Designing a helical minibinder against a winged helix-turn-helix regulator from Heimdallarchaeum

Our target today is a winged helix-turn-helix transcriptional regulator from Heimdallarchaeum, possibly just one domain of it, and its surface sets an awkward chemical problem. The site is crowded with positive charge, yet greasy and aromatic side chains sit among the arginines. A binder has to satisfy both. Nobody has measured an affinity here: the structures, like the verdicts on binding, are computed predictions.

The target sequence is: MGYRRMREREGSLSLLEQKGALRILLYLLSEKKAMITQLIDNIPGIAQTSVYTSLNKLLVLELIEEEYLPPYNKRVFSLTEKGTKVAEFIQEIQKIIDE

The charge comes from R4, R5 and R9 on a target helix and R75 on a strand. Between them lie Y3, M6, I36, Y52, L59 and V60. The chain start, M1 and G2, offers exposed backbone, and E66 is a lone acid.

The starting binder, our first baseline, is: SDEVMDELDEIFDEVENFDALKSAIESLRNSSDEKFRIAGNFIYDNAVKRAGGKEPGMEDIFWTYYRIEDELEEALQ

Predicted starting complex, target first:
């Protein structure tokens, strides 16, 4: 589903329920920035395609942002201000569950 | 048109790796149905453009799929 249909048809929690999305947010909270290969390599049990799908859904939610770093214009992802707050709440939820 | 878009959505939701994605796109490009061929070629050709004329990677194909929906729907009309 492209960005237009996601915005029109999907609720924010439905987008966030994408397999891997919460783990990507927590990874970025810890590591600050990541390329796609780092997400694929460091998030256990996630399919490669789930990383791409989750990144696009998190972009639609405006919880992450992308930049292109020289010299090869690699895509690098980081949390937005809103994304940081959401990731911190998810981290607190995880702490409660693990108690 | 809806059938083609639904098939694309299914492909991108279900494929687990690059080999499966390449096979799925190739199947569209070789379909007996013209609309599926148009969609498969449209995705592949735009992914090649993103890759600078080189063989596209998984990122190029996914980037294309999520961003060119309106152009693809127009091409299918």
């Amino acid at each position: 589903m492209g960005y237009r249909r996601m915005r029109e048809r999907e609720g924010s929690l439905s987008l966030l329920e994408q397999k891997g999305a919460l783990r990507i947010l927590l990874y970025l909270l810890s590591e600050k920035k990541a390329m796609i290969t780092q997400l694929i390599d460091n998030i256990p049990g996630i399919a490669q395609t789930s990383v791409y799908t989750s990144l696009n859904k998190l972009l639609v939610l405006e919880l992450i942002e992308e930049e292109y770093l020289p010299p090869y214009n690699k895509r690098v992802f980081s949390l937005t201000e809103k994304g940081t707050k959401v990731a911190e709440f998810i981290q607190e939820i995880q702490k409660i569950i693990d108690e | 048109s809806d059938e083609v878009m639904d098939e694309l959505d299914e492909i991108f939701d279900e494929v687990e790796n690059f080999d499966a994605l390449k096979s799925a796109i190739e199947s569209l490009r070789n379909s007996s149905d013209e609309k599926f061929r148009i969609a498969g070629n449209f995705i592949y050709d735009n992914a090649v453009k993103r890759a600078g004329g080189k063989e596209p990677g998984m990122e190029d194909i996914f980037w294309t799929y999520y961003r060119i929906e309106d152009e693809l729907e127009e091409a299918l009309q």

It is a 77-residue helical minibinder, and helix 4 does most of the work. There E59 pairs with target R75, E69 with R5, and D70 and E73 with R4, while F62 and Y66 supply aromatic surface. D9 on helix 1 and V15 in the following loop add further contacts.

The opening candidate carries E16->K, F62->M and E69->Q. In this variant, the bond with the target is predicted to be weaker than in the baseline, which stays. In the baseline, E16 sits in a loop and only grazes A47, Q48 and T49; F62 packs against T49 and Y52; E69 pairs with R5 and lies against G2. The model cannot place the new side chains with confidence. Glutamine has no charge to offer R5, which may be part of the loss, but the three mutations came together.

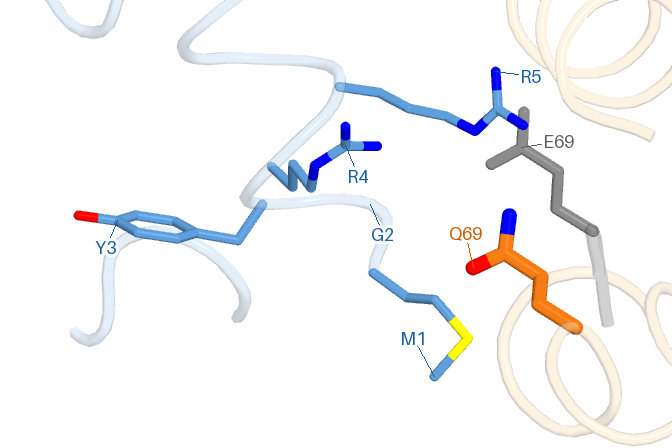
Close-up of E69->Q near target residues M1, G2, Y3, R4 and R5, with the old side chain in gray, the new one in orange and the target in blue. Throughout, dashed lines are the polar contacts of just the one model drawn; the text goes by what most predictions agree on, which may be fewer bonds.

Next come D2->E on helix 1 and Y66->F on helix 4. Together they are predicted to leave binding to the target about unchanged, so the baseline stays. E2 gains a salt bridge with R9, where D2 had no steady contact. F66 gives up tyrosine's hydrogen bond to T53 and its contact with M1, but still packs on Y3, M6 and N56 and adds G2 and V60. Nearby, R67 loses its contacts with Y3. Gains and losses may simply offset each other.

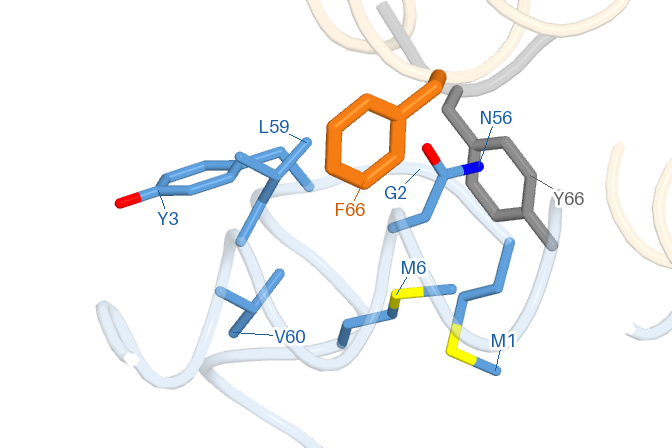
Close-up of Y66->F with target residues M1, G2, Y3, M6, N56, L59 and V60.

The next candidate combines M58->F, F62->M and E69->D, all on helix 4. Predicted binding strength for this variant seems lower than for the baseline, which we keep. M58 packs on Q48, T49 and Y52, next to F62's contacts with T49 and Y52, and E69 holds R5. None of the replacements is placed reliably. Aspartate keeps the negative charge but is shorter than glutamate, so it may reach R5 less well; the set doesn't tell us how much each mutation matters.

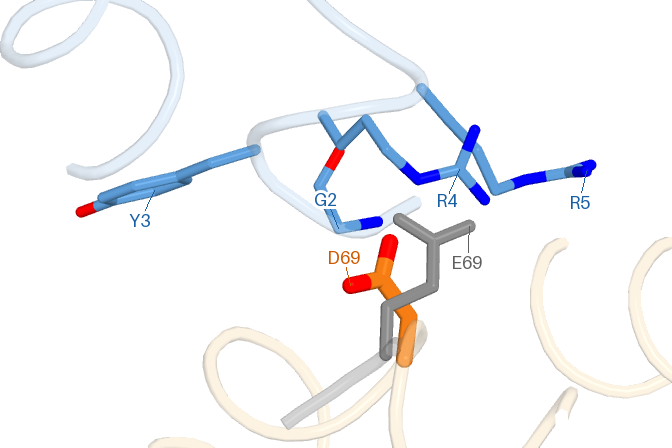
Close-up of E69->D with target residues G2, Y3, R4 and R5.

Now V15->N, E59->V and F62->H. For this variant, the expected target affinity versus the baseline is lower, and the baseline stands. V15 packs on T49 and bonds to it through its own backbone. E59 pairs with R75 and also packs on I36 and Y52. The new contacts can't be read with confidence, but valine at 59 leaves R75 without its acidic partner, a plausible contributor.

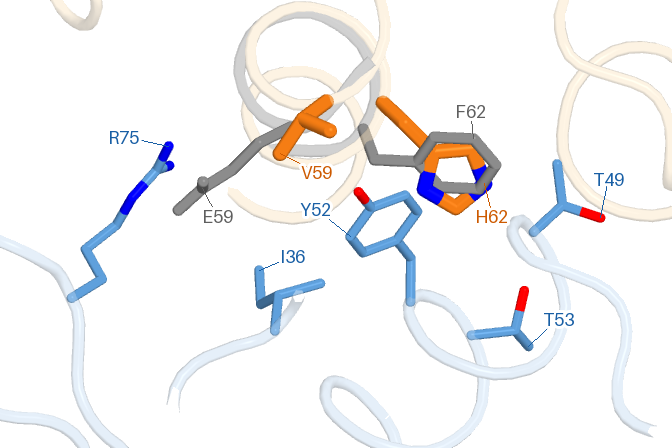
Close-up of E59->V and F62->H with target residues I36, T49, Y52, T53 and R75.

Consider D9->N, N17->P and R67->H. Under this variant, interaction with the target is predicted to be disfavoured, so nothing carries forward. D9 pairs with R5 and hydrogen-bonds to the backbone of M1. N17, in the loop, has only slight contact with Q48 and T49. R67 pairs with E66 and bonds to Y3 and N56, despite sitting near the like charge of R75. The new arrangement is unclear; one likely cost is that neutral asparagine cannot form D9's salt bridge.

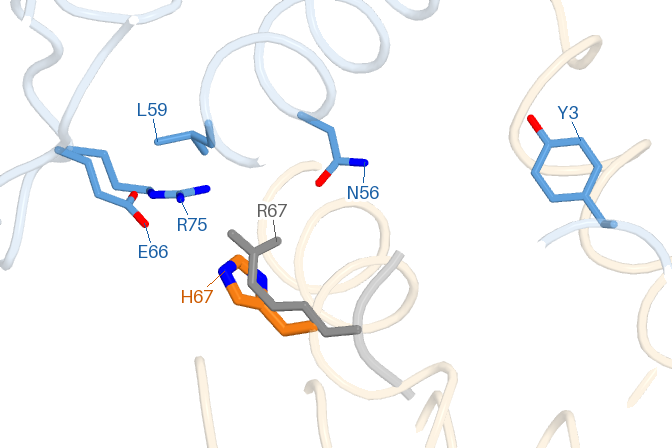
Close-up of R67->H with target residues Y3, N56, L59, E66 and R75.

Another candidate takes E16->H, F62->V and R67->Y. In this variant, the bond with the target is modelled as weaker than in the baseline, which remains. The loop position again borders A47, Q48 and T49, F62 lies on T49 and Y52, and R67 faces E66. With no trustworthy placement for the new side chains, we can only infer: tyrosine has no positive charge to pair with E66.

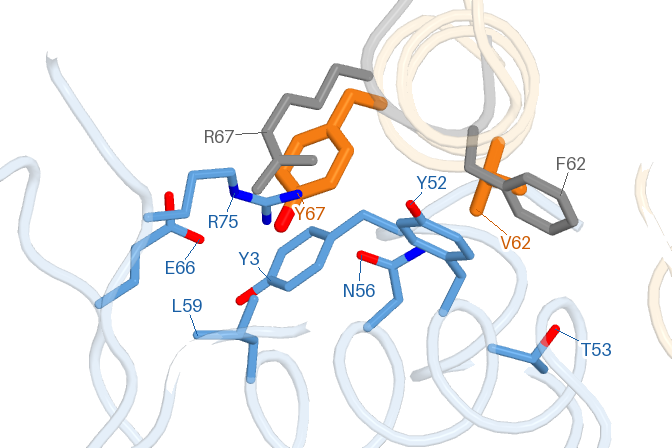
Close-up of R67->Y and F62->V with target residues Y3, Y52, T53, N56, L59, E66 and R75.

Then D9->E, E16->R and D70->R. The combination is predicted to weaken binding to the target, and the baseline is unchanged. D9->E keeps the acid facing R5 but lengthens it. D70->R is more drastic: in the baseline D70 pairs with R4, and the mutation puts positive charge where negative was. Repulsion from R4 is a reasonable suspicion, though the model gives no dependable view of any of the three.

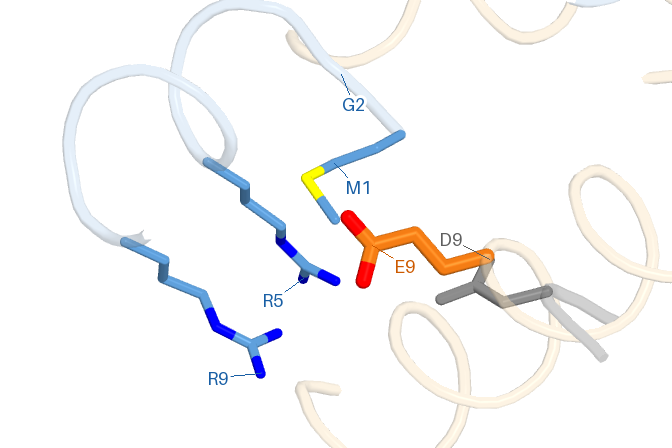
Close-up of D9->E with target residues M1, G2, R5 and R9.

The next pair is R50->K on helix 3 and E59->A on helix 4. Predicted binding strength for this variant seems lower than for the baseline, which holds. R50 sits uncomfortably near R75, and lysine would keep that like charge. E59 pairs with R75 and packs on I36 and Y52. The new contacts are uncertain, but alanine is small and uncharged, so it probably gives up much of what E59 does.

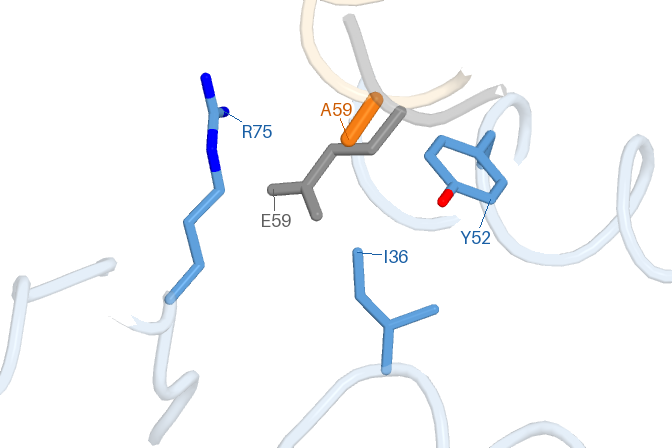
Close-up of E59->A with target residues I36, Y52 and R75.

Take M58->L and Y65->D, both on helix 4. For this pair, the expected target affinity versus the baseline is higher, and both mutations carry forward into a new baseline. L58 still packs on Q48 and Y52 but drops T49. Y65 had packed on M1 and bonded to its backbone; D65 keeps that bond, adds hydrogen bonds to Y3 and N56, and packs on Y3. D2 and D6 now pair with R5, while Y66 loses its contacts with M1 and M6 and its backbone bond with Y3. A compact, charged aspartate may suit these polar partners, though the pair shares the credit.

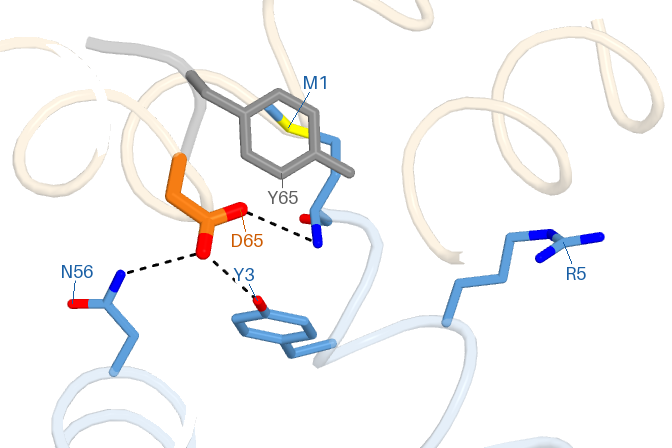
Close-up of Y65->D with target residues M1, Y3, R5 and N56.

On this baseline we meet D2->E and Y66->F again. Under this variant, interaction with the target is predicted to be strongly disfavoured, so the baseline stays. D2 now pairs with both R5 and R9, and Y66 packs on Y3, N56, L59 and V60. The same pair was about neutral in the earlier background. With no confident placement for the new side chains, the contacts don't explain the change.

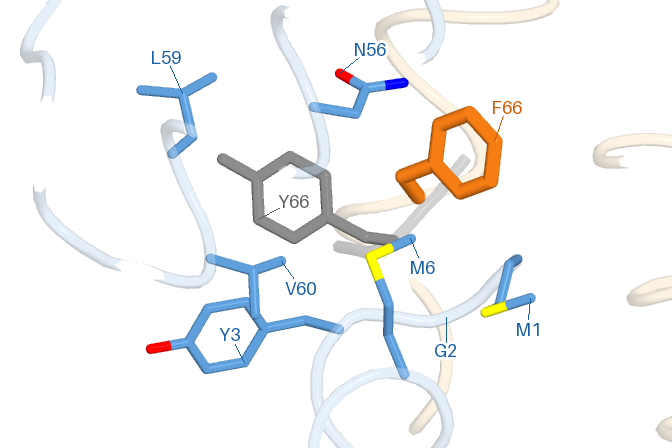
Close-up of Y66->F with target residues M1, G2, Y3, M6, N56, L59 and V60, in the newer baseline.

Keep that pair and add A20->E on helix 2: D2->E, A20->E and Y66->F. In this variant, the bond with the target is predicted to be stronger than in the baseline, and all three mutations carry forward. E2 keeps the salt bridges to R5 and R9. F66 packs on G2, Y3, M6, N56, L59 and V60 and regains the backbone bond with Y3. Adding A20->E separates this result from the previous one, yet neither A20 nor E20 has a steady target contact, so its benefit remains unexplained.

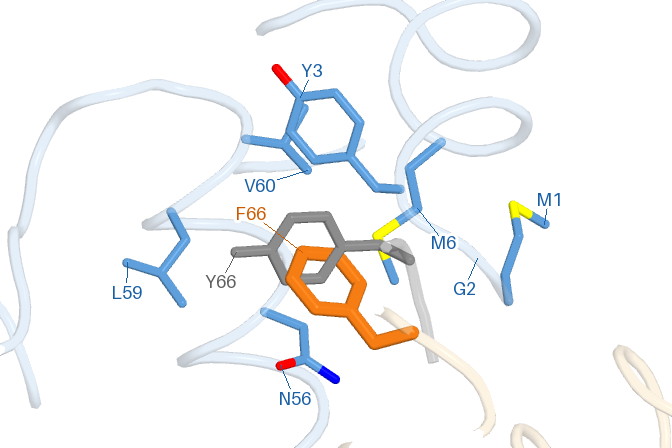
Close-up of Y66->F, made here alongside D2->E and A20->E, with target residues M1, G2, Y3, M6, N56, L59 and V60.

Now D65->Y and F66->Y, which restore the starting residues at both positions. They are predicted to weaken binding to the target by a large margin, and the baseline stays. Y65 keeps the bond to the backbone of M1 and packs on that residue. Y66 retains Y3, M6 and N56, gains M1, but loses G2, L59 and V60; E2 also loses R5. Tyrosine's polar hydroxyl may sit less easily than phenylalanine beside L59 and V60, though the two mutations are not separated.

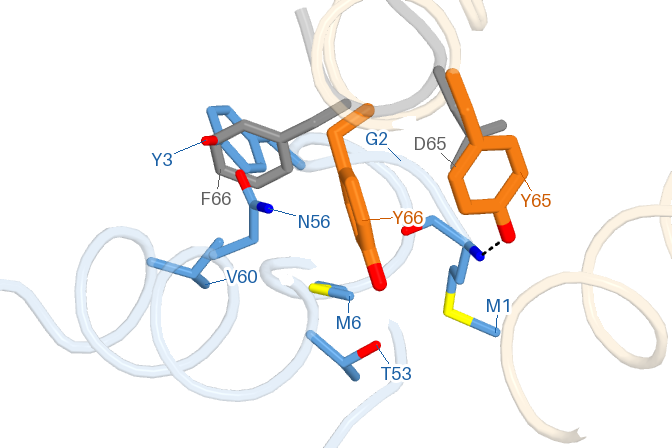
Close-up of F66->Y and D65->Y with target residues M1, G2, Y3, M6, T53, N56 and V60.

Next, S23->A on helix 2 with W63->Y and D70->Q on helix 4. Predicted binding strength for this variant seems far lower than for the baseline, which we keep. S23 has no steady target contact, W63 merely brushes Y68 and R75, and D70 pairs with R4. The model can't settle the new side chains. Glutamine's missing charge opposite R4 is one candidate cause.

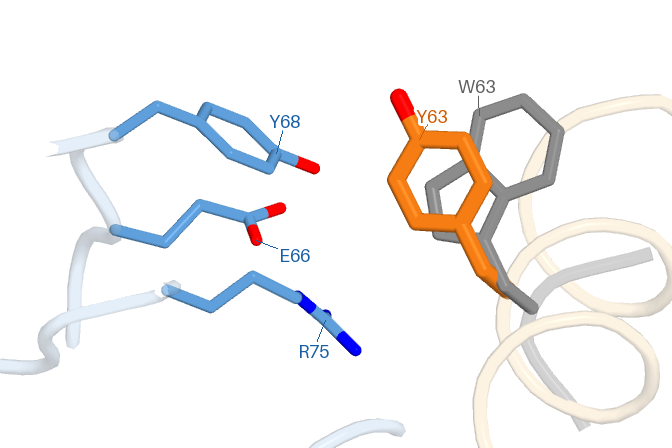
Close-up of W63->Y with target residues E66, Y68 and R75.

The following candidate has F62->M and R67->K. For this variant, the expected target affinity versus the baseline is far lower, so neither mutation is kept. M62 still packs on T49 and Y52, as F62 does. K67, however, loses the salt bridge with E66 and finds no steady partner, although it keeps the positive charge. D65 also loses its bond to the backbone of M1. Losing the E66 pairing may matter, but methionine's lack of an aromatic ring could contribute too.

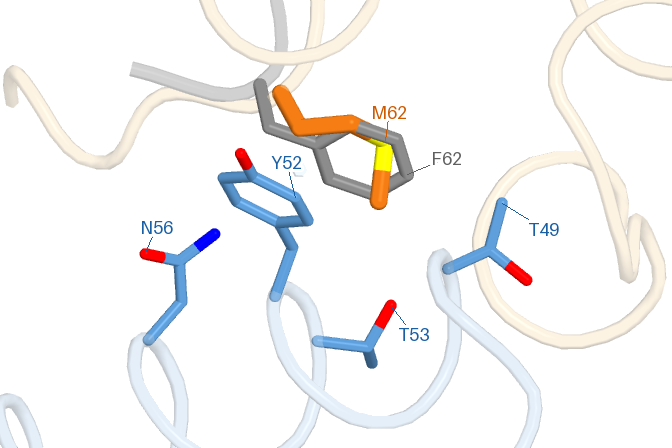
Close-up of F62->M with target residues T49, Y52, T53 and N56.

Then E10->R on helix 1, with W63->Y and I68->M on helix 4. Under this variant, interaction with the target is predicted to be favoured, and all three mutations join the baseline. Y63 now packs on R75, which W63 scarcely met. Positions 10 and 68 have no steady target contact before or after. Tyrosine's smaller ring may fit better against R75, but we can't assign the gain to it alone.

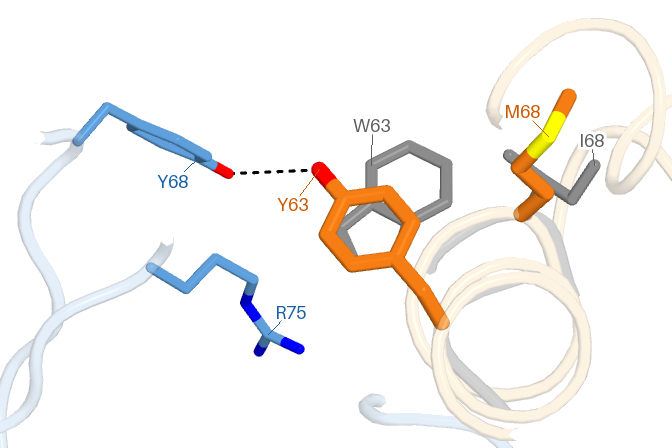
Close-up of W63->Y and I68->M with target residues Y68 and R75.

Finally, E2->Y and E69->L. In this variant, the bond with the target is predicted to be far weaker than in the baseline, which stays. Y2 packs on R9 instead of pairing with it. E69 had bonded to the backbone of R4 and R5 and paired with R5; L69 packs on M1 instead. New contacts appear, including a salt bridge from D13 to target K57, but D70 loses R4. An uncharged leucine cannot replace glutamate's pairing with R5, a likely part of the cost.

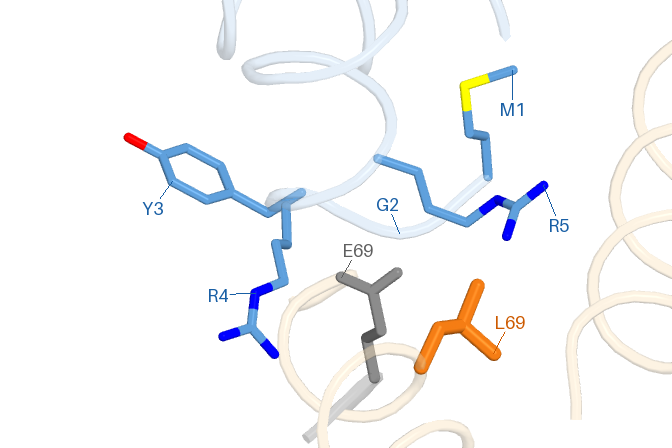
Close-up of E69->L with target residues M1, G2, Y3, R4 and R5.

The overall best is therefore the baseline set by E10->R, W63->Y and I68->M, predicted to bind far better than the start: SEEVMDELDRIFDEVENFDELKSAIESLRNSSDEKFRIAGNFIYDNAVKRAGGKEPGLEDIFYTDFRMEDELEEALQ

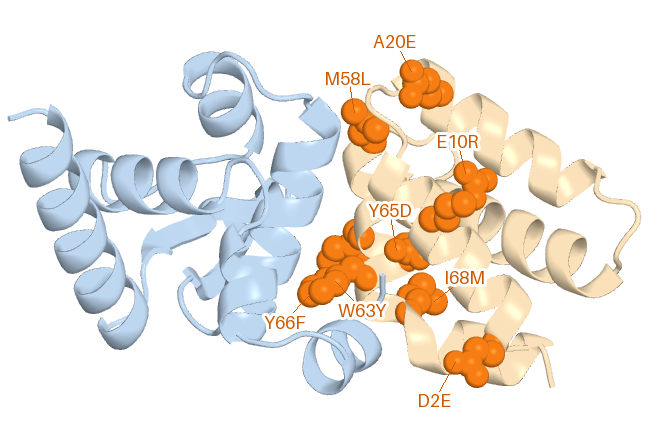
The whole final complex, with the target in pale blue, the binder in pale orange and the side chains that differ from the start as orange spheres.

So what does this target want from a binder? The predictions favor acids facing its arginines: E69 and D9 toward R5, D70 toward R4, E59 toward R75, and E2 toward R9. Charge alone may not be enough, since D69 and E9 both appear in weaker candidates. R67 is the counterpart, facing E66, and histidine, tyrosine and lysine there all came with losses.

Between the charges, the predictions favor F62 against T49 and Y52, F66 against Y3, M6, L59 and V60, L58 on Y52, and Y63 on R75. D65 suits the exposed backbone of M1. The benefit of F66 depends on its background, and L58, Y63 and D65 arrived with companions, so hold those lessons loosely.

What to avoid, on these predictions, is neutralizing or reversing the acids that meet R4, R5 and R75, or trading F62 for methionine, valine or histidine. Positive or histidine side chains at E16 also appeared only in weaker sets, though never alone. And leave room for surprise: A20->E helped without touching the target at all.